FaeI is a minor subunit of the K88 fimbriae of Escherichia coli. The site considered here consists mainly of two of its β-strands, which offer backbone hydrogen bonds and a patch of hydrophobic side chains, along with a neighboring loop that carries an arginine.

Target sequence: WNTPGEDFSGELKLEGAVTSTRNPWVWKVGQGNESLEVKQSRGVRDGEQGIPVALPALTVLLGKTTLTTPAGREGLSPGVSYGKGAEGFSLEWTAPGMAKVTLPVTGDKNVRAGTFTFRMQAAGVLRHMQDGQPVYTGVYDDLNANGLPGESTAMKTSDIPGTLQTMFSGEGPSWLQTMTVSGYSGVSHFSDASLRQVEGVYGAQIVAGGGELHLNGAMPERWRVSLPVSIEYQ

The starting design is a 64-residue minibinder: GKIRKVFVPKENLEINKDGTIDLENVEEYIEEKESEKLGKEVEVRIKSVEITVDGLIVEVEELN

In silico complex, binder last:
Amino acid sequence: WNTPGEDFSGELKLEGAVTSTRNPWVWKVGQGNESLEVKQSRGVRDGEQGIPVALPALTVLLGKTTLTTPAGREGLSPGVSYGKGAEGFSLEWTAPGMAKVTLPVTGDKNVRAGTFTFRMQAAGVLRHMQDGQPVYTGVYDDLNANGLPGESTAMKTSDIPGTLQTMFSGEGPSWLQTMTVSGYSGVSHFSDASLRQVEGVYGAQIVAGGGELHLNGAMPERWRVSLPVSIEYQ
Amino acid sequence: GKIRKVFVPKENLEINKDGTIDLENVEEYIEEKESEKLGKEVEVRIKSVEITVDGLIVEVEELN
């Protein structure tokens, strides 16, 4: 209660925490991952040689943020992993942004029939604002996941824009068409609280023309492979 | 917060015209179902997603 003749002063303080807990990521899984059909083998094959399978370029996984996050925070960093729980699965990064993937093949009567190998490209981009300018870095795995290579085998920054533009086919964020990518960040940097106005993309696609089927015995009448996908946020 | 594993059946997923699944919609679905189950308002965030042919196996962290 004020006494007459006393100065009254105060400050209006308005403060609050950024409390958005919503995950800004949207994901699309490729439609062709569940079945590939080989009509029949032609010519003579000795048992250990691979049977070529004509693969088109196929989406494996696409991800993008649809909301800009004001500051990096826990729960924004997507660790993408392939092949969890699949016996006989392997993934090896053999060139910048390029992996050789091996899947177990299921044949007739749900019996293991061999392995299938193909090549996959993967890349990601972290976008944030620095000094009033957008910054785009290529993303490498630092979360002990296998959906991206480590920094030394990450896709070359000069190749990232064209490759992701092709994978997204016009369905990416608008900045995907005009970005210049320089430098690299670990996937964990999506959660870096010092970053502002955070956005991102991830893409993985089967490279056409490289499929090989390796059978343990006679050709089954039908065969299939499945590529498990999981995403763990940090 | 508490970690929970929740299955979201494929028929309960909202899939956009371009084939994408918004994780915010998955969070809202889980919040609604967990709130009904527990009789109180529950807020979650997704910790992990496994994609299966029948739906999503989702780990969520309770925030409240």

All structures and binding changes described here come from computer predictions of the interface, and none has been measured.

At the start, the binder's second strand pairs with the target through backbone hydrogen bonds, from binder Lys47, Val49 and Ile51 to target Tyr233, Ile231 and Val229. Binder Ile21 and Leu23 bond in the same way to target Trp27 and Trp25. Nearby, Glu24, Glu27, Glu28 and Glu31 on the binder's first helix gather around target Arg22. Each candidate is made from the current lead, which is initially this design.

The first candidate combines V49Y and I51W in the binder's second strand, and our model suggests that the pair greatly hinders recognition of the target. The binder adopts a different pose. Val49 was bonded to the backbone of target Ile231, but Tyr49 takes the place that Ile51 held, against target Val29 and Val229. Trp51 moves along to target Gly30, Gln31 and Gly32. The strand appears to have slipped out of register, though neither change can be singled out as the cause. The starting design remains the current lead.

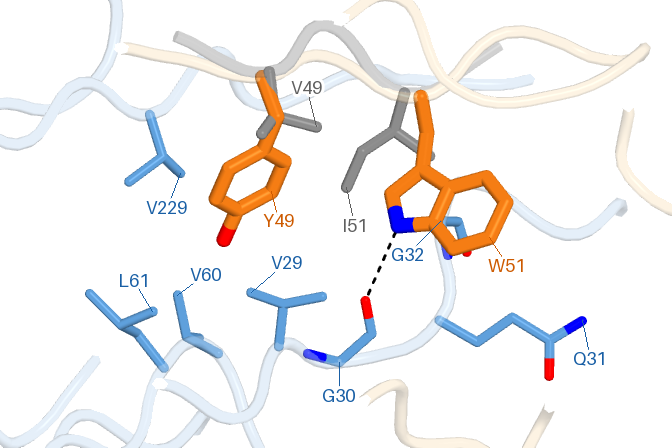
V49Y and I51W near target Val29, Gly30, Gln31, Gly32 and Val229, with the old binder laid onto the new pose, old side chains in gray, new ones in orange and target residues in blue. Only one of the repeated predictions is pictured each time, with dashes for its possible hydrogen bonds; a bond that most other predictions lack is treated as absent in the text.

Predicted binding strength for L23M, in the binder's first helix, seems slightly higher than for the current lead. Like the leucine, Met23 rests against target Asn23, Trp25 and Trp27 and bonds to the backbone of Trp25. It gives up the contact with target Tyr233, and binder Arg45 loses some contact with target Glu74. A flexible methionine may settle comfortably against the tryptophan rings, but the contacts alone do not explain the gain. L23M is carried forward.

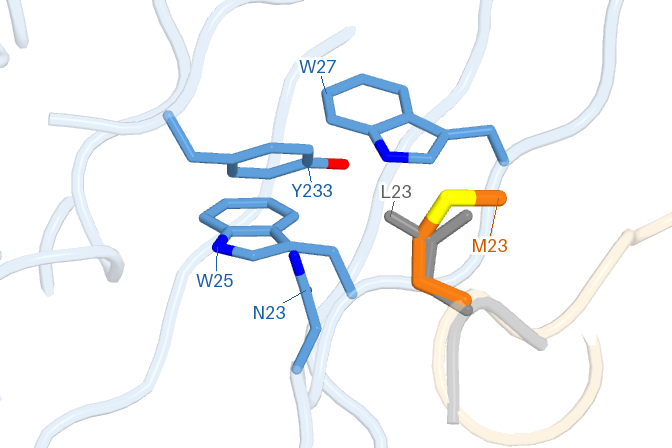
L23M beside target Asn23, Trp25, Trp27 and Tyr233.

At the same position, M23I is expected to leave binding as is. Ile23 keeps the backbone bond to target Trp25 and still touches Asn23 and Trp27, although it no longer leans on Trp25. Elsewhere, binder Glu27 loses contacts with the target loop, while binder Glu50 gains a salt bridge to target Lys84. The position seems to accept more than one hydrophobic shape. Met23 stays.

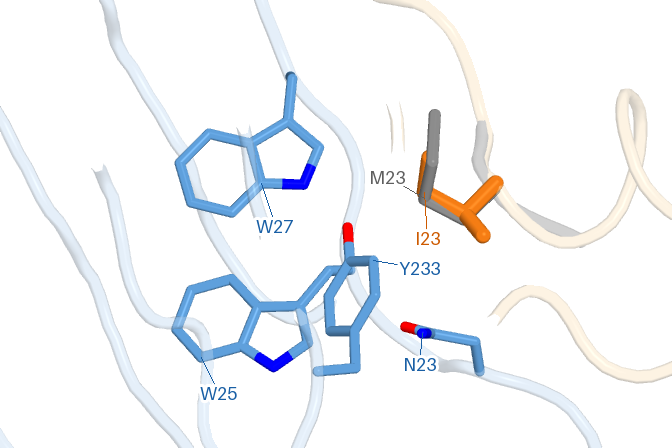
M23I with target Asn23, Trp25, Trp27 and Tyr233.

Our model suggests that K2E, a charge reversal near the binder's N-terminus, has essentially no effect on recognition of the target. Neither lysine nor glutamate makes a lasting target contact from this loop, which probably explains the indifference. The change is not kept.

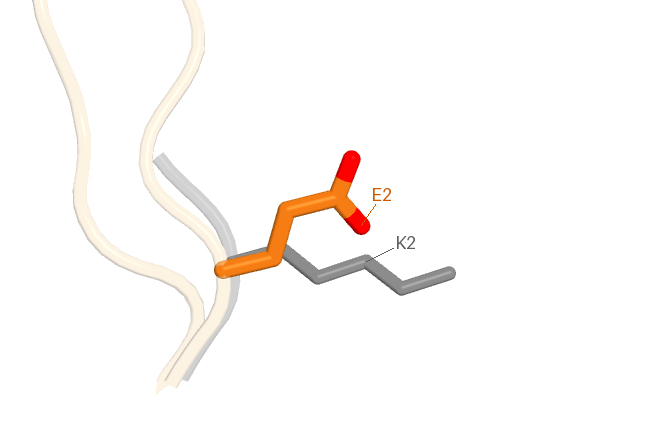
K2E, with no target residue close enough to be drawn.

The next candidate pairs M23L with V44L in the second strand, and its computed binding strength seems lower than for the current lead. Leu23 regains its contact with target Tyr233, while binder Ile46 loses its own. Position 44 only grazes target Arg22 with either side chain. New contacts from binder Glu28 to target Arg22 and from binder Leu63 to target Thr21 evidently do not compensate. Undoing L23M plausibly costs a little, but the share due to V44L is not isolated. Both changes are dropped.

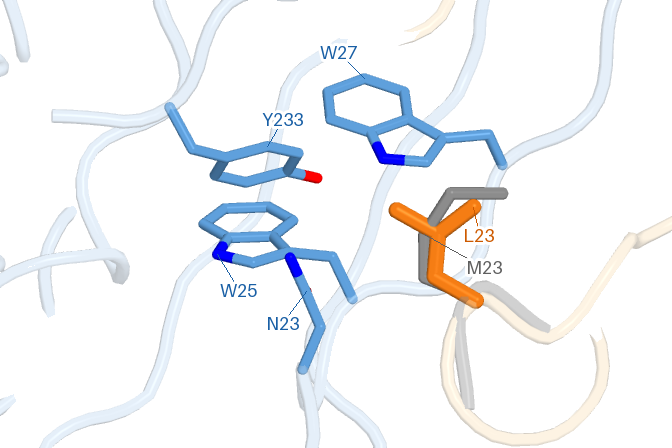
M23L among target Asn23, Trp25, Trp27 and Tyr233.

Together, E24Q and V44D are expected to leave binding about where it is. On the helix, Gln24 lies against target Arg22 as the glutamate did, and adds a backbone hydrogen bond to target Asn23. Asp44, like the valine, hardly reaches Arg22. Binder Glu28 picks up a salt bridge to that arginine, and binder Arg45 bonds to the backbone of target Thr21. These extra polar contacts bring no clear benefit, so the current lead stands.

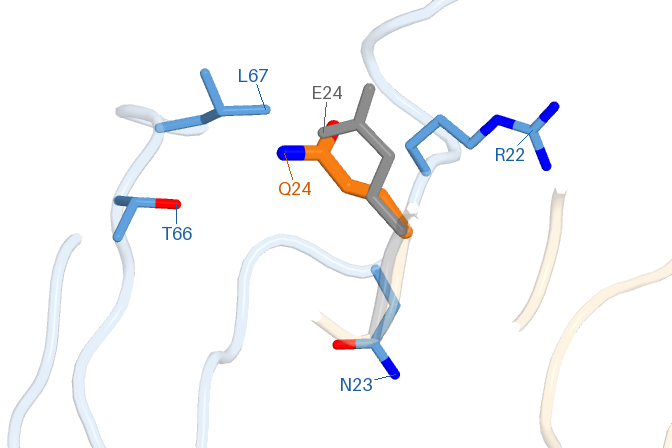
E24Q near target Arg22, Asn23, Thr66 and Leu67.

Our model suggests that K47H, in the second strand, hinders recognition of the target. His47 keeps the backbone bond that lysine made to target Tyr233. The differences lie elsewhere: binder Met23 now touches Tyr233, binder Glu50 pairs with target Lys84, and binder Glu27 leans on target Asn23 instead of Arg22. None of this clearly explains the loss, but an intact backbone bond is evidently no guarantee that a side chain can be swapped freely. Lys47 is retained.

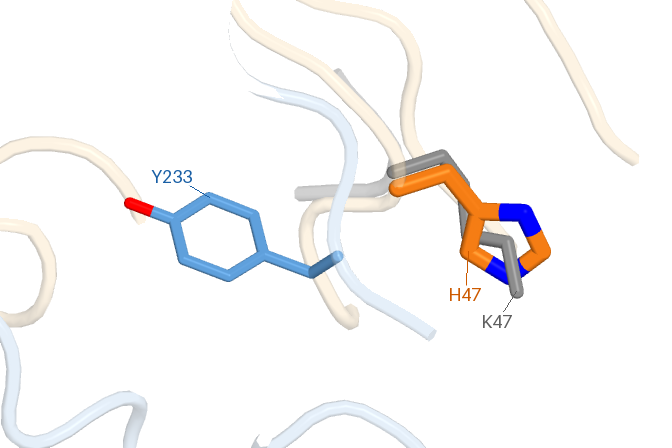
K47H next to target Tyr233.

Modelled binding strength for the E24D variant seems level with the current lead. The shorter Asp24 stays against target Arg22 and forms a salt bridge with it, while binder Glu27 loses its own bridge to the same arginine. One acid on the helix appears to take over from another, for no net gain. Glu24 stays.

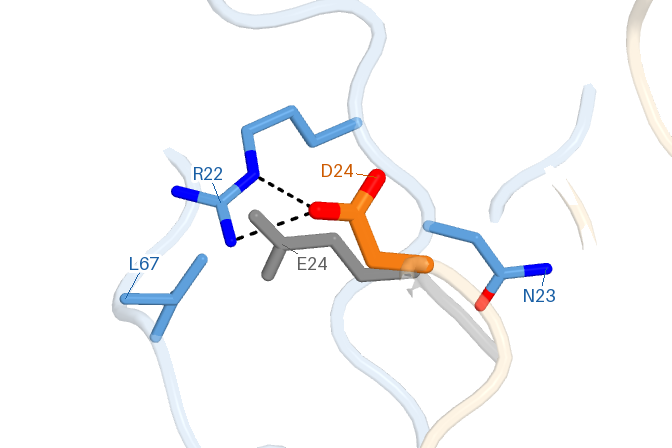
E24D alongside target Arg22, Asn23 and Leu67.

On its own, I51W is expected to improve binding. Ile51 touched target Val29 and Val229. Trp51 keeps those contacts and the backbone bond to Val229, and also reaches target Trp27 and Ile231. Its broad ring likely covers more of the hydrophobic surface spanning the two target strands. This time the binder's strand holds its register, which suggests that the earlier slip came from V49Y or from combining the two bulky residues, although that candidate also lacked Met23. I51W joins the current lead.

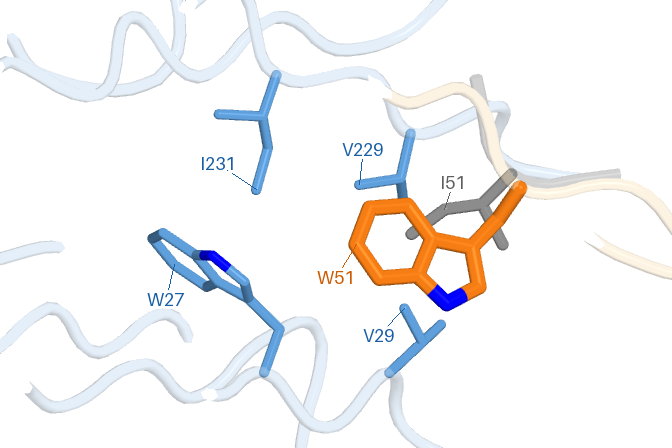
I51W with target Trp27, Val29, Val229 and Ile231.

Our model suggests that E24R combined with W51F does not noticeably affect recognition of the target. Phe51 touches the same target residues as the tryptophan and keeps the backbone bond, so a smaller aromatic ring may serve here too. Arg24 remains against target Arg22 despite their like charges, and adds a contact with target Leu67 and a hydrogen bond to target Thr66. A gain from one change could be masking a loss from the other. Neither is adopted.

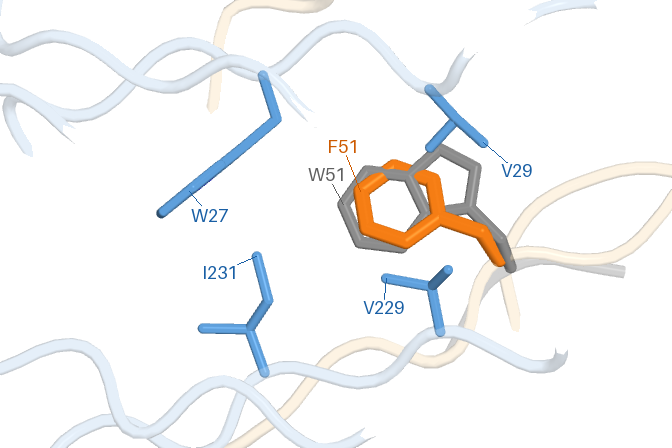
W51F against target Trp27, Val29, Val229 and Ile231.

For R45V, in the second strand, predicted binding strength seems about equal to that of the current lead. Arg45 forms a salt bridge with target Glu74 in the current lead, whereas Val45 has no persistent partner on the target. The bridge appears to be worth little, as is common for ion pairs that compete with water. With nothing gained, Arg45 remains.

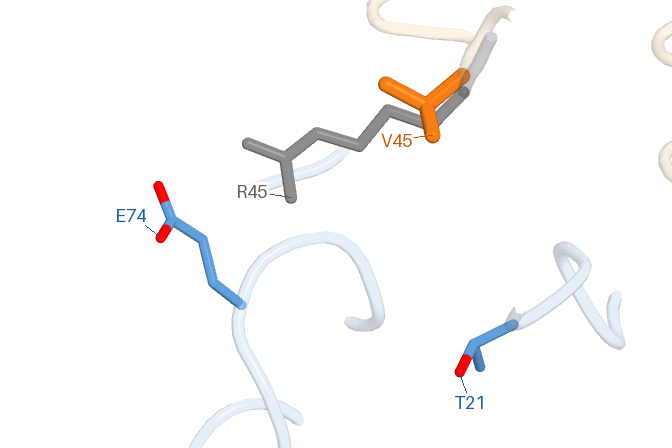
R45V near target Thr21 and Glu74.

E27F on the helix, together with L63E near the binder's C-terminus, is expected to weaken binding severely. Glu27 lay against target Arg22, formed a salt bridge with it and hydrogen-bonded to the backbone of target Asn23. Phe27 holds no steady contact, and binder Glu31 loses its bridge to Arg22 as well, although binder Glu24 picks up a bond to the Asn23 backbone. Position 63 has no stable target contact before or after. The loss of the acid at 27 is therefore the likelier cause, but it is not tested alone. Both changes are discarded.

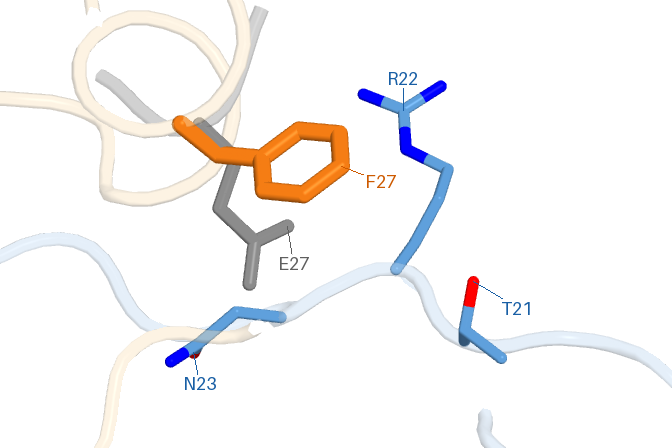
E27F by target Thr21, Arg22 and Asn23.

Our model suggests that two changes in the binder's loops, E14I and D22P, together slightly enhance recognition of the target. Position 14 makes no lasting target contact with either residue, and Pro22 sits against target Val26 just as the aspartate did. Proline may be a better nonpolar neighbor for valine, or may stiffen the approach to the helix. The contacts do not settle this, and the credit cannot be divided between the changes. Both are carried forward.

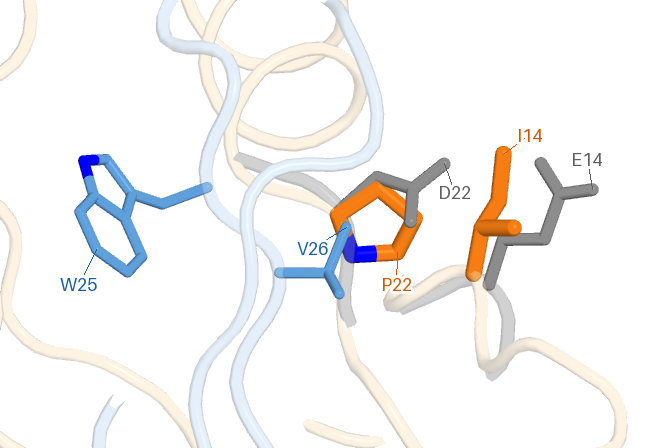
D22P and E14I, shown with target Trp25 and Val26.

Computed binding strength for the M23R variant seems far lower than for the current lead. Met23 nestled against target Asn23, Trp25 and Trp27, but with arginine the binder cannot be placed reliably, so there are no new contacts to interpret. A reasonable inference is that a charged group is poorly tolerated in a spot that accommodates methionine, isoleucine and leucine. Met23 is kept.

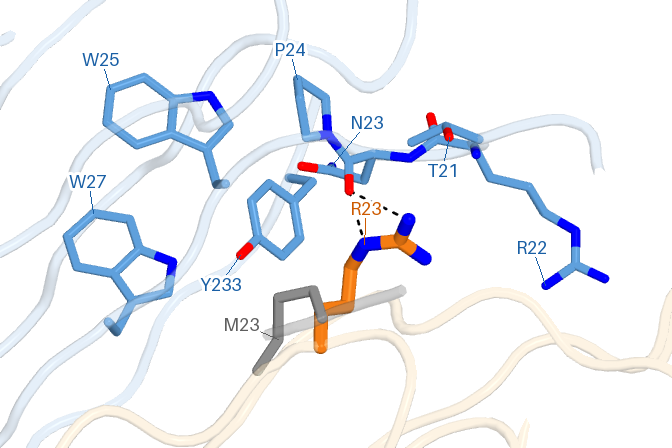
M23R, drawn with target Arg22, Asn23, Trp25, Trp27 and Tyr233.

The best design overall carries E14I, D22P, L23M and I51W. It is predicted to bind far better than the starting design, and its interface is modelled with confidence.

Final sequence: GKIRKVFVPKENLIINKDGTIPMENVEEYIEEKESEKLGKEVEVRIKSVEWTVDGLIVEVEELN

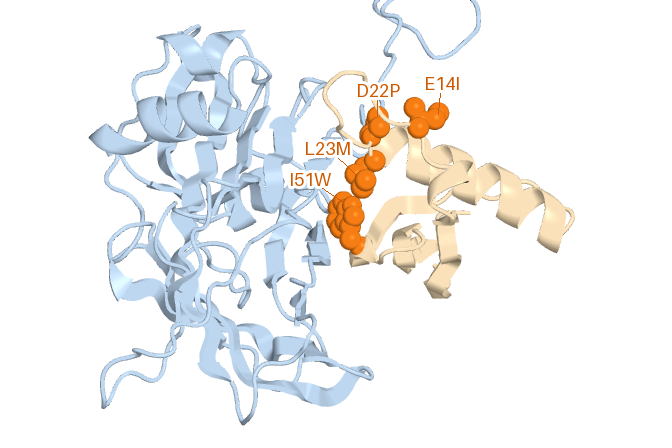
The whole final complex, with the target in pale blue, the binder in pale orange and the side chains that differ from the start as orange spheres.

Against FaeI, the predictions favor a binder that pairs its backbone with both target strands: binder positions 21 and 23 with target Trp27 and Trp25, and positions 47, 49 and 51 with target Tyr233, Ile231 and Val229. On that framework, the clearest gain comes from a large aromatic side chain at 51, with tryptophan best supported and phenylalanine a possible alternative. Position 23 calls for a hydrophobic residue such as methionine or isoleucine beside the target's tryptophans. The predictions also favor keeping the helix acids that face target Arg22, probably Glu27 above all, and give a small edge to Pro22 together with Ile14. Binder positions 2, 24 and 45 appear more forgiving.

The changes they disfavor are arginine at 23, histidine at 47, and the combinations V49Y with I51W, E27F with L63E, and M23L with V44L. In these models, covering more of the hydrophobic patch while holding the strand in register does more for binding than collecting extra salt bridges.